The starting design is an antibody Fv that sits across a helix, neighbouring strands and loops of its target, a universal stress protein from Sphaerotilaceae. Every structure and binding effect described here is computed, not measured.

Target: DHPMNTALIPIDGSSSSLRALAFALHALRGRPDAQIHVLNVQAPLLHPWPGKLVSPDMIDAELRSDGEKLLVQAEIMALAAGIGSVAHVSIGAAAQEITAYAAKHGCDVIVMGTRGMGAVANLVVGSVAQRVVHLATVPVTLVK

Starting design: VH: EVQLVESGGGLVQPGGSLRLSCAASEFTFDYHRMSWVRQAPGKGLEWVSVIYLSIFMAYADSVKGRFTISRDNSKNTLYLQMNSLRAEDTGVYYCARYGPNALKYWGQGTLVTVSS VL: DIQMTQSPSSLSASVGDRVTITCQASQDIKKALNWYQQKPGKAPKLLIFDTSSLHTGVPSRFSASGSGTDFTFTISSLQPEDIATYYCHQRFRVPETFGQGTRLEIK

Predicted complex (target, then binder):
């Protein structure tokens, strides 16, 4: 009975994250107020020495470009479903960025895959998903 | 720096056809969502069409069935094929590329005049 | 289709004035609204995206707010270079639509 109007779907390029998106789009189909947010979280690239010759701004730009590329298919899926989308790339720790984004942007629910790109076979729920369930202040739907 | 340059505009009679081109430079063309936006003389902006990759295309009702958006990623070029042109299609046609959530880069436009 | 209605259609103001333009959507578009500036003879230029986010390089005198159906764009202290037509634009649903524009002139 909690209305699902605005869903956050973390996208990391894995098939699991895209299945989570497909689930969310199906659940929101036909709702006139529906919107999704697709978020990619890039890990910071910290060089081991201060004053490395590559500037922080250049590193930041490359991370954001990489994240934007990962969101392309998600944006197309939303367009094809007729559901409005907002795309964003954050740099930071995945679970913290996901839960902070949901709170800041008023997302009603987080919908995510049980495994990410770094998932090893035999894990049922990946470490990011486990941390998001722990940290989130909104419902979390995990999709296999 | 992203640059978009439109071409192919000109004078054409009603019922005629034109093909507009938009040459894109200095970016990875193939994954970016792009649109055509037009502006009749002295009037406001009107969204015409969008293409994302080469697989999602949509059109304003006023041009649907007459205009076709396409792209050739090997040439970094966006196209608008305009058939069955009408007087109300007269205007400046802008090529635009989306940033994440908005039309971030715009060309300078090419004029299409549809007149007897 | 989602209709976007801007008010006023034109206005004149003095340098230093606070200028406010409104945009109303025919249905709830959340925060999926952008603002563009078009100077005479030039292509449009993005100023604000997602209701209130300033595009890189846009002066801080420009701001905007709103949600749902009612949106406001503000220039806090009008400058001579702000002579332009301003458009709102919804990206909530395809087909995307623009407001009819607001022509701003300096007295």
């Amino acid at each position: 009975d909690h209305p699902m109007n605005t869903a956050l779907i973390p996208i990391d390029g894995s098939s699991s994250s895209l299945r989570a998106l497909a689930f969310a789009l199906h659940a929101l189909r036909g709702r006139p107020d529906a919107q999704i947010h697709v978020l990619n979280v890039q890990a910071p690239l910290l060089h081991p020495w201060p004053g490395k010759l590559v500037s922080p701004d250049m590193i930041d730009a490359e991370l954001r470009s990489d994240g934007e590329k990962l969101l392309v298919q998600a944006e197309i899926m939303a367009l094809a479903a007729g559901i409005g989308s907002v795309a964003h790339v954050s740099i930071g720790a995945a679970a913290q960025e996901i839960t902070a984004y949901a709170a800041k942007h008023g997302c009603d629910v987080i919908v995510m895959g049980t495994r990410g790109m770094g998932a090893v076979a035999n894990l049922v729920v990946g470490s990011v998903a486990q941390r998001v369930v722990h940290l989130a202040t909104v419902p979390v739907t995990l999709v296999k | 720096e992203v640059q978009l340059v439109e071409s192919g505009g000109g004078l054409v009679q009603p019922g005629g056809s034109l093909r507009l081109s938009c040459a894109a430079s200095e970016f990875t063309f193939d994954y970016h969502r792009m649109s055509w936006v037009r502006q009749a003389p002295g009037k406001g902006l009107e969204w015409v069409s969008v293409i994302y990759l080469s697989i999602f295309m949509a059109y304003a009702d006023s041009v649907k069935g007459r205009f076709t958006i396409s792209r050739d990623n090997s040439k970094n070029t966006l196209y608008l094929q305009m058939n069955s042109l009408r007087a109300e299609d007269t205007g400046v046609y802008y090529c635009a590329r989306y940033g994440p959530n908005a039309l971030k880069y715009w060309g300078q436009g090419t004029l299409v005049t549809v007149s007897s | 289709d989602i209709q976007m209605t801007q008010s006023p259609s034109s206005l004149s103001a003095s340098v230093g004035d606070r200028v406010t333009i409104t945009c109303q959507a025919s249905q709830d578009i959340k925060k999926a609204l952008n603002w563009y500036q078009q100077k005479p003879g030039k292509a449009p230029k993005l100023l604000i995206f997602d209701t209130s986010s300033l595009h890189t390089g846009v002066p801080s005198r420009f701001s905007a707010s709103g949600s749902g159906t009612d949106f406001t764009f503000t220039i806090s202290s009008l400058q001579p270079e702000d002579i332009a037509t301003y458009y709102c634009h919804q990206r909530f649903r395809v087909p995307e639509t623009f407001g009819q524009g607001t022509r701003l002139e300096i007295k």

Numbering runs sequentially along each chain. Heavy-chain Tyr31, Tyr52, Leu53 and Phe56 cover the target helix from Lys69 to Leu79, while heavy-chain Asn101 hydrogen-bonds to the strand backbone at target Ala87. Light-chain Lys30, Phe92 and Arg93 gather around target Pro32, Asp33 and Gln35.

Q: Does binding go down after heavy-chain p.Arg33Lys/p.Ser54Gly?

A: No, it is predicted to go up. Neither original residue holds a steady contact; the new lysine only grazes target Leu79, and the glycine adds none. Elsewhere, heavy-chain Pro100 settles against target Glu68, so the benefit may be indirect. Both mutations are kept.

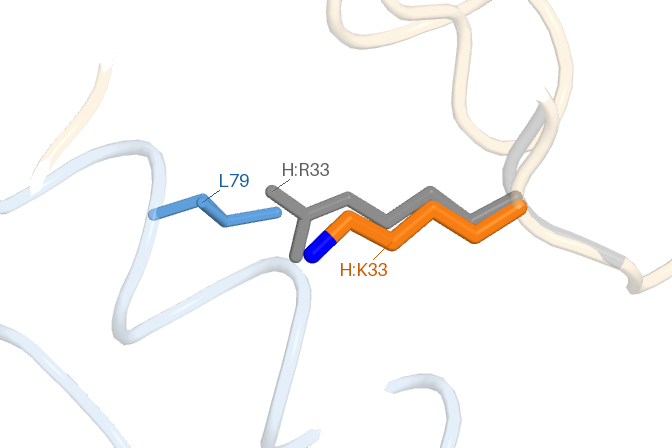
Heavy-chain p.Arg33Lys beside target Leu79, with the old side chain gray, the new one orange and the target blue. Only one of the repeated predictions is pictured each time, with dashes for its possible hydrogen bonds; the description keeps to bonds found in a majority of the models.

Q: After heavy-chain p.Tyr52Thr/p.Met57Thr/light-chain p.Ala32Asn, how well does the antibody bind?

A: Probably far less well, and no reliable pose emerges. Heavy-chain Tyr52 had lain against target Val72, Glu75, Ile76 and Leu79, hydrogen-bonding to Glu75, while the other two residues made little contact. Threonine cannot span that surface, but this step does not isolate the cause. The mutations are dropped.

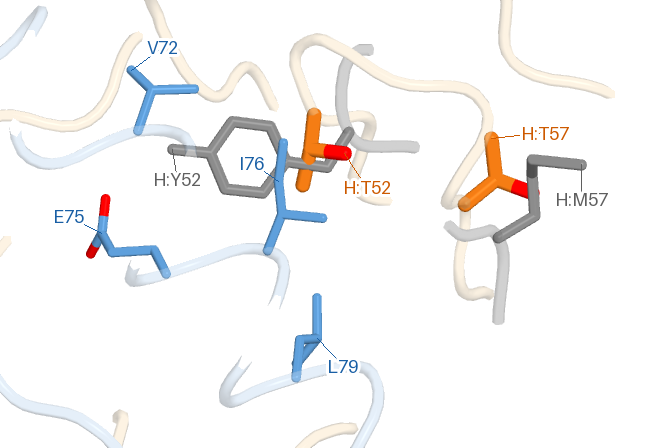
Heavy-chain p.Tyr52Thr/p.Met57Thr with target Val72, Glu75, Ile76 and Leu79.

Q: What does heavy-chain p.Phe56Leu/light-chain p.Arg93Asn do to binding?

A: It severely impairs predicted binding, leaving the placement uncertain. The phenylalanine had rested on target Leu79, and the arginine had hydrogen-bonded to the backbone of target Pro32. Asparagine may be too short to reach that loop. Neither mutation stays.

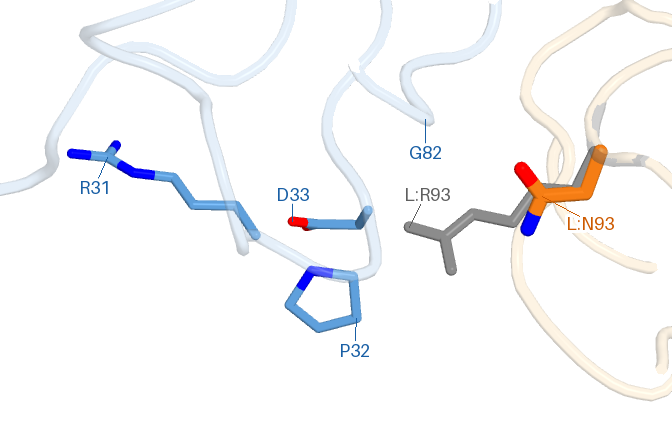
Light-chain p.Arg93Asn, overlaid on the earlier pose, with target Pro32 and Gly82.

Q: How does heavy-chain p.Tyr52Asp/p.Leu53Tyr/p.Pro100Leu affect binding strength?

A: Predicted strength falls sharply, with no dependable pose. Aspartate replaces the hydrogen-bond partner of target Glu75 with a like charge, and tyrosine may crowd the spot where leucine met target Val72 and Ile76. The proline had touched target Glu68 and Ala87. The set is discarded.

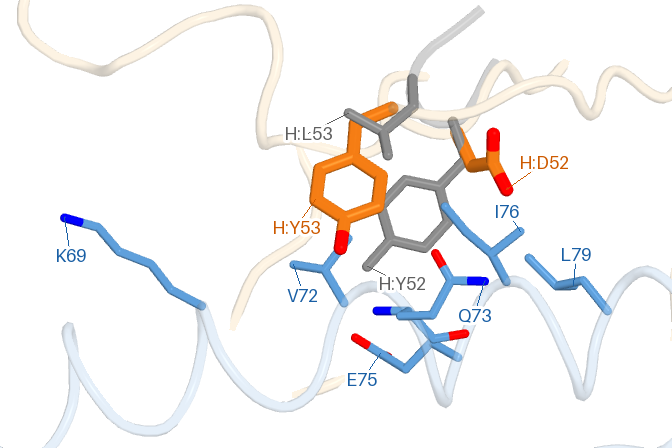
Heavy-chain p.Tyr52Asp/p.Leu53Tyr, overlaid on the earlier pose, with target Val72, Glu75 and Ile76.

Q: Where does light-chain p.Lys30Ile/p.Arg91Ser/p.Phe92Asn stand against the best design so far?

A: Far behind in predicted binding, and it cannot be placed reliably. The lysine had formed a salt bridge with target Asp33, the arginine had bonded to the backbone of target Ser85, and the phenylalanine had covered target Asp33 and Gln35. Losing charge and packing together probably loosens this patch. Nothing is kept.

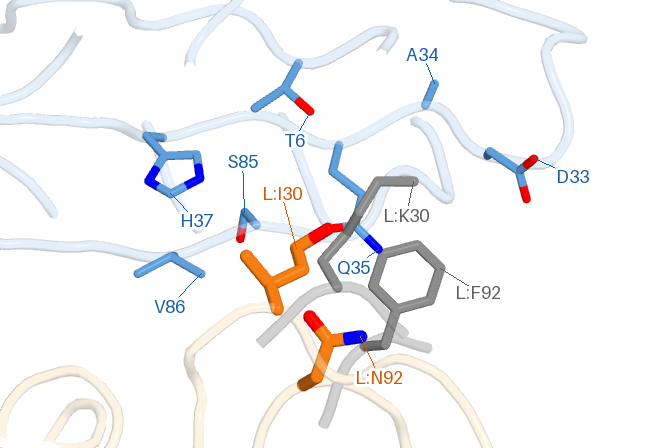
Light-chain p.Lys30Ile/p.Phe92Asn with target Asp33, Gln35 and Ser85.

Q: Where does heavy-chain p.Tyr52Thr/p.Phe56Ala/p.Pro100Leu land relative to the best design so far?

A: About on par, by prediction. Threonine retains only target Ile76, and alanine lets go of target Leu79. However, leucine adds target His88 to the proline's contacts, and light-chain Val94 picks up Leu79. These gains may offset the losses; in this combination, neither aromatic ring is essential. The best design so far stands.

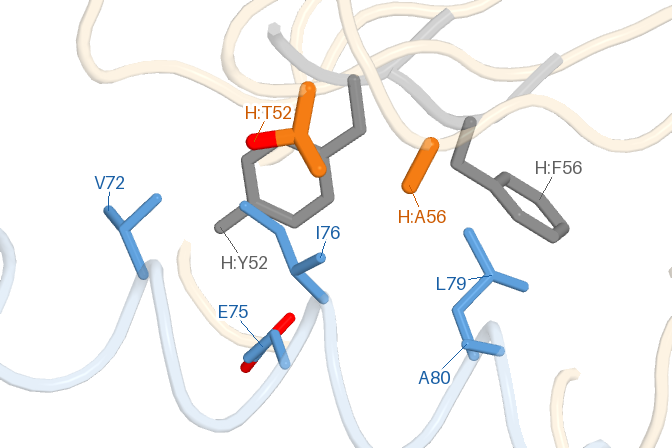
Heavy-chain p.Tyr52Thr/p.Phe56Ala with target Glu75, Ile76 and Leu79.

Q: Does binding drop after heavy-chain p.Leu53Tyr/light-chain p.Asp50Val/p.Arg93Tyr?

A: Yes, it is predicted to drop steeply, with no convincing pose. The aspartate had only brushed target Val86. Likelier causes are the rigid rings replacing the leucine on target Val72 and Ile76 and the arginine bonded to target Pro32. All are set aside.

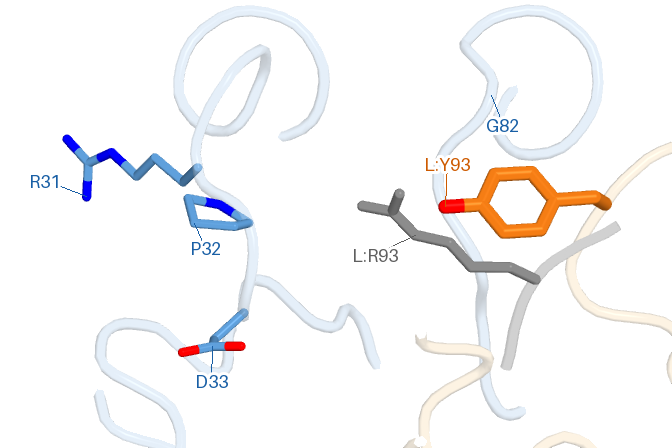
Light-chain p.Arg93Tyr with target Arg31, Pro32, Asp33 and Gly82.

Q: How well does the antibody bind after light-chain p.Arg91Trp/p.Arg93Val?

A: Probably much less well. The arginines' hydrogen bonds to the backbone of target Ser85 and Pro32 disappear, and the antibody adopts a different pose, with tryptophan on target Trp49 and Pro50 and valine on target Gly51. The original pair may help position the light chain, and it stays.

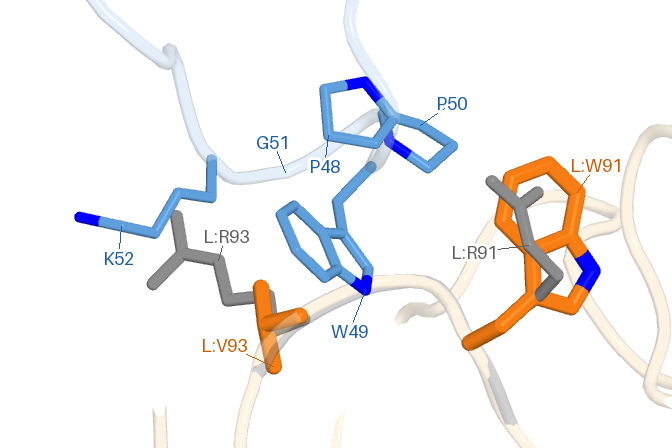
Light-chain p.Arg91Trp/p.Arg93Val, with the earlier binder overlaid, beside target Trp49, Pro50 and Gly51.

Q: What does heavy-chain p.Tyr52Val/light-chain p.Arg93Ser do to binding?

A: It greatly impairs modelled binding and leaves the pose unresolved. Valine offers the target helix less surface than tyrosine, and serine probably cannot reach target Pro32 as arginine did. Their effects cannot be separated here, and both are dropped.

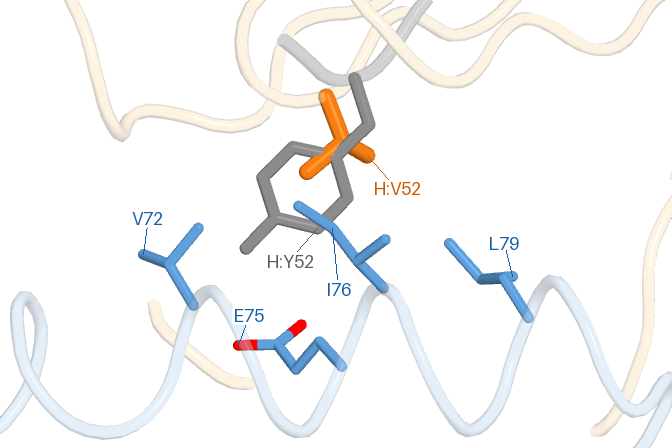
Heavy-chain p.Tyr52Val with target Val72, Glu75, Ile76 and Leu79.

Q: What is the impact of heavy-chain p.Tyr31Phe/p.Tyr52His/p.Asn101Phe on binding strength?

A: Computed strength decreases greatly, without a trustworthy pose. Both tyrosines had lined the target helix, while the asparagine had touched target Val86 and bonded to the backbone of target Ala87. A phenylalanine side chain cannot make that bond, which may contribute. None carries forward.

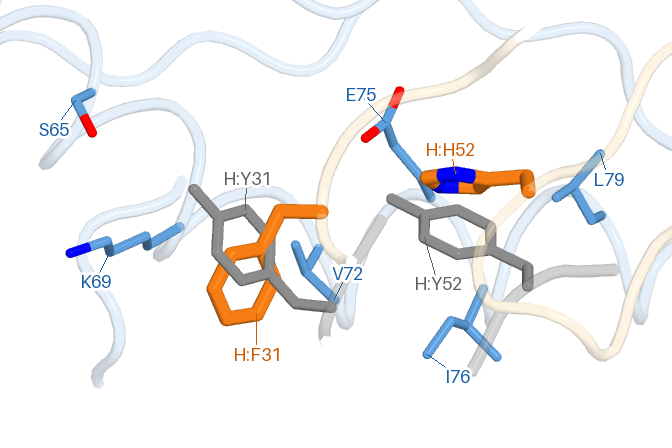
Heavy-chain p.Tyr31Phe/p.Tyr52His with target Lys69, Val72 and Glu75.

Q: How does heavy-chain p.Tyr52Asp/p.Leu53Tyr/light-chain p.Arg93Asn stand against the best design so far?

A: Far behind in the prediction, with its placement unclear. It plausibly disturbs two areas at once: the packing around target Val72, Glu75 and Ile76, and the backbone bond at target Pro32. It is discarded.

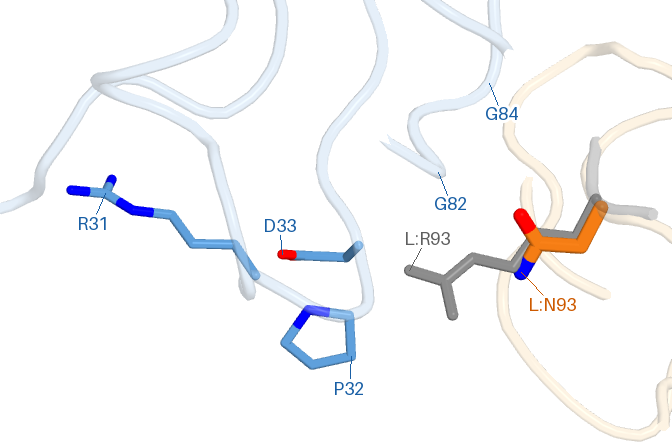
Light-chain p.Arg93Asn, overlaid on the earlier pose, with target Pro32, Gly82 and Gly84.

Q: Where does heavy-chain p.Tyr52Val/p.Pro100Leu/light-chain p.Ala32Asn land relative to the best design so far?

A: Above it in predicted binding. Valine keeps only target Ile76, leucine preserves the proline's contacts with target Glu68 and Ala87, and asparagine turns a glancing touch on target Gln35 into a hydrogen bond. Heavy-chain Lys33 gains a salt bridge to target Glu75, perhaps using space the tyrosine vacates, while heavy-chain Tyr31 leaves target Val72. All three mutations are kept.

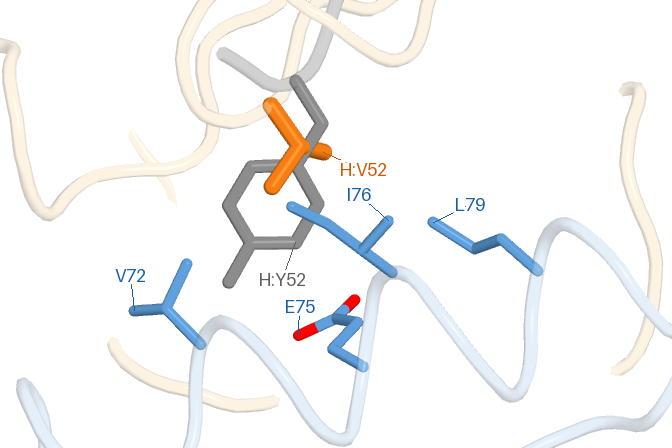
Heavy-chain p.Tyr52Val with target Val72, Glu75, Ile76 and Leu79.

Q: Does binding go down after heavy-chain p.Phe56Val/light-chain p.Arg91Tyr?

A: No, it is predicted to stay about level. Valine touches target Ile76 as well as Leu79, and tyrosine trades the backbone bond at target Ser85 for packing on Val86. Heavy-chain Leu100 and Asn101 gain strand contacts, possibly balancing the loss of the heavy-chain Lys33 salt bridge and of heavy-chain Ile55's contact with target Ile76. The pair is not adopted.

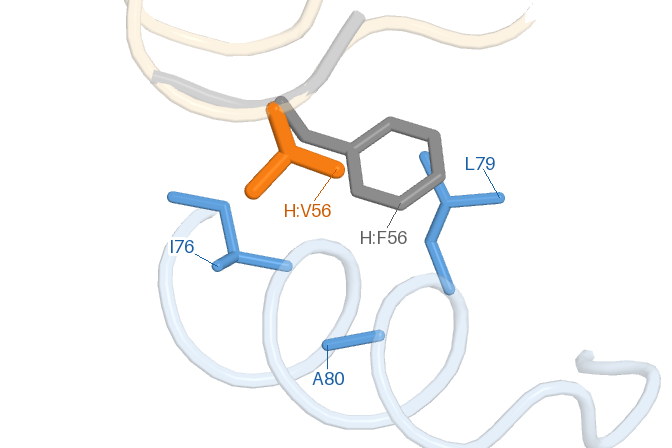
Heavy-chain p.Phe56Val with target Ile76, Leu79 and Ala80.

Q: After heavy-chain p.Asn101Val/light-chain p.Phe92Thr, how well does the antibody bind?

A: Probably far less well, and no firm pose is found. Valine lacks the amide that bonded to target Ala87, and threonine offers less surface to target Asp33 and Gln35. Either loss could matter, and both mutations are dropped.

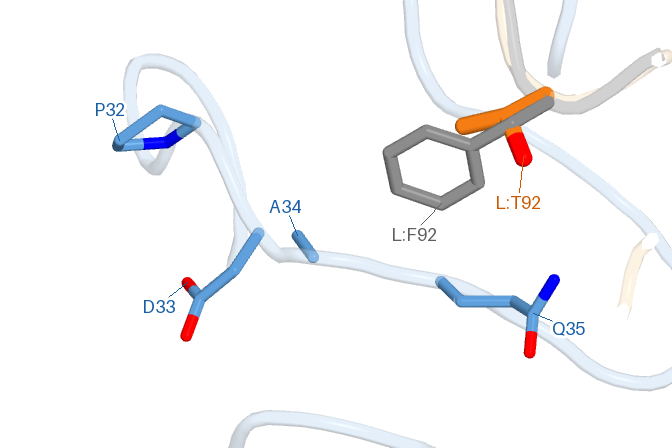
Light-chain p.Phe92Thr, overlaid on the earlier pose, with target Asp33 and Gln35.

Q: What does heavy-chain p.Ile55Leu/p.Leu100Val/p.Asn101Asp do to binding?

A: It strongly impairs predicted binding, leaving no credible pose. The first two mutations reshape side chains that had met target Ile76, Glu68 and Ala87. Aspartate matches asparagine's size but cannot donate a hydrogen bond, which may matter at the target Ala87 backbone. Nothing is kept.

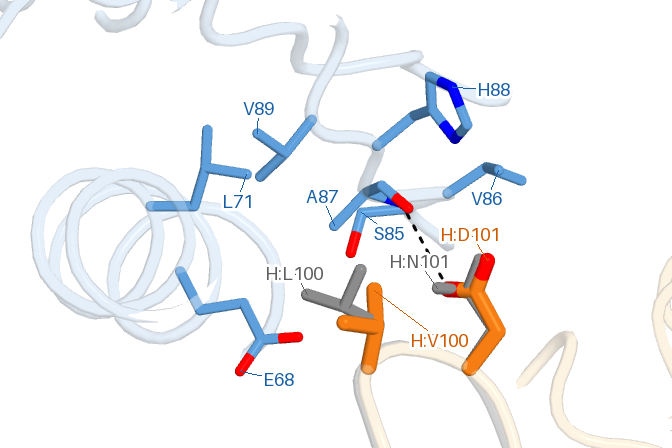
Heavy-chain p.Leu100Val/p.Asn101Asp with target Glu68, Val86 and Ala87.

Q: How does heavy-chain p.Phe56Val/light-chain p.Arg91Ile affect binding strength?

A: Predicted strength decreases sharply. Valine still meets target Leu79, but isoleucine loses the bond to target Ser85 and finds no replacement. The heavy-chain Lys33 salt bridge also goes, as does packing by heavy-chain Ile55 on target Ile76 and light-chain Phe92 on target Asp33. The same valine was tolerated alongside light-chain Tyr91, which points to the isoleucine. The pair is discarded.

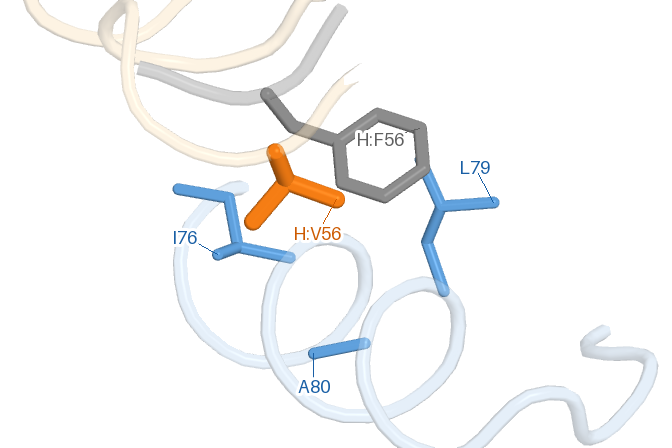
Heavy-chain p.Phe56Val with target Ile76, Leu79 and Ala80.

Q: Where does heavy-chain p.Ile55His/p.Gly99Arg/light-chain p.Arg91Tyr stand against the best design so far?

A: Ahead in predicted binding. The new arginine forms a salt bridge with target Glu68, where glycine had no lasting contact. Histidine gives up target Ile76, and tyrosine only skims target Ser85 and Val86, but light-chain Asn32 takes over the Ser85 backbone bond. Heavy-chain Asn101 adds packing on target Ala87, while heavy-chain Lys33 loses its salt bridge and light-chain Phe92 leaves target Asp33. The gains seem to outweigh the losses, though no single mutation can be credited. All three are kept.

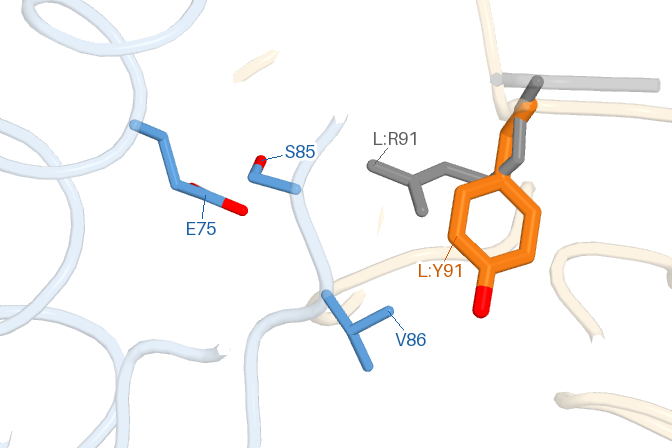
Light-chain p.Arg91Tyr with target Glu75, Ser85 and Val86.

This is the best design overall, predicted to bind far better than the start. It carries heavy-chain p.Arg33Lys/p.Tyr52Val/p.Ser54Gly/p.Ile55His/p.Gly99Arg/p.Pro100Leu and light-chain p.Ala32Asn/p.Arg91Tyr.

Final design: VH: EVQLVESGGGLVQPGGSLRLSCAASEFTFDYHKMSWVRQAPGKGLEWVSVIVLGHFMAYADSVKGRFTISRDNSKNTLYLQMNSLRAEDTGVYYCARYRLNALKYWGQGTLVTVSS VL: DIQMTQSPSSLSASVGDRVTITCQASQDIKKNLNWYQQKPGKAPKLLIFDTSSLHTGVPSRFSASGSGTDFTFTISSLQPEDIATYYCHQYFRVPETFGQGTRLEIK

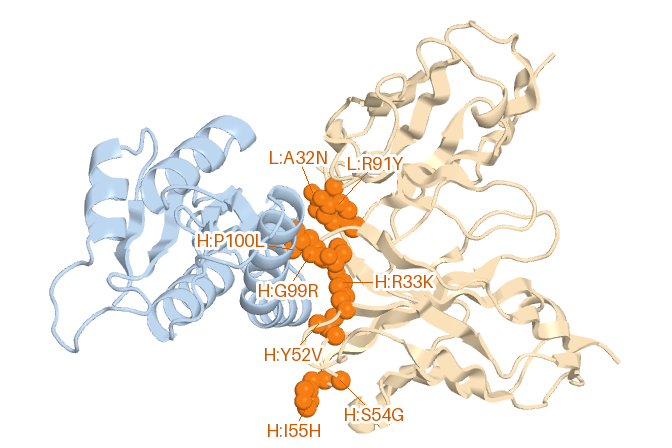
The final complex, with the target pale blue, the binder pale orange and the changed side chains as orange spheres.

The predictions favor hydrogen-bond donors facing the target's exposed backbone: heavy-chain Asn101 at target Ala87, and light-chain Lys30, Asn32 and Arg93 at target Asp33, Ser85 and Pro32, respectively. They also favor nonpolar packing, with heavy-chain Val52, Leu53 and Phe56 on the target helix, heavy-chain Leu100 between helix and strand, and light-chain Phe92 on target Gln35. A positive charge at heavy-chain 99 appears to suit target Glu68. Heavy-chain 52 and 56 can shrink in some combinations, though threonine or valine at 52 fares well only alongside heavy-chain Leu100.

The predictions argue against replacing heavy-chain Asn101 or light-chain Phe92 or Arg93, and against heavy-chain Asp52 or Tyr53. Every step containing one of these changes fares far worse, although none tests it alone. At light-chain 91, they favor arginine or tyrosine, which reach the target strand, over isoleucine.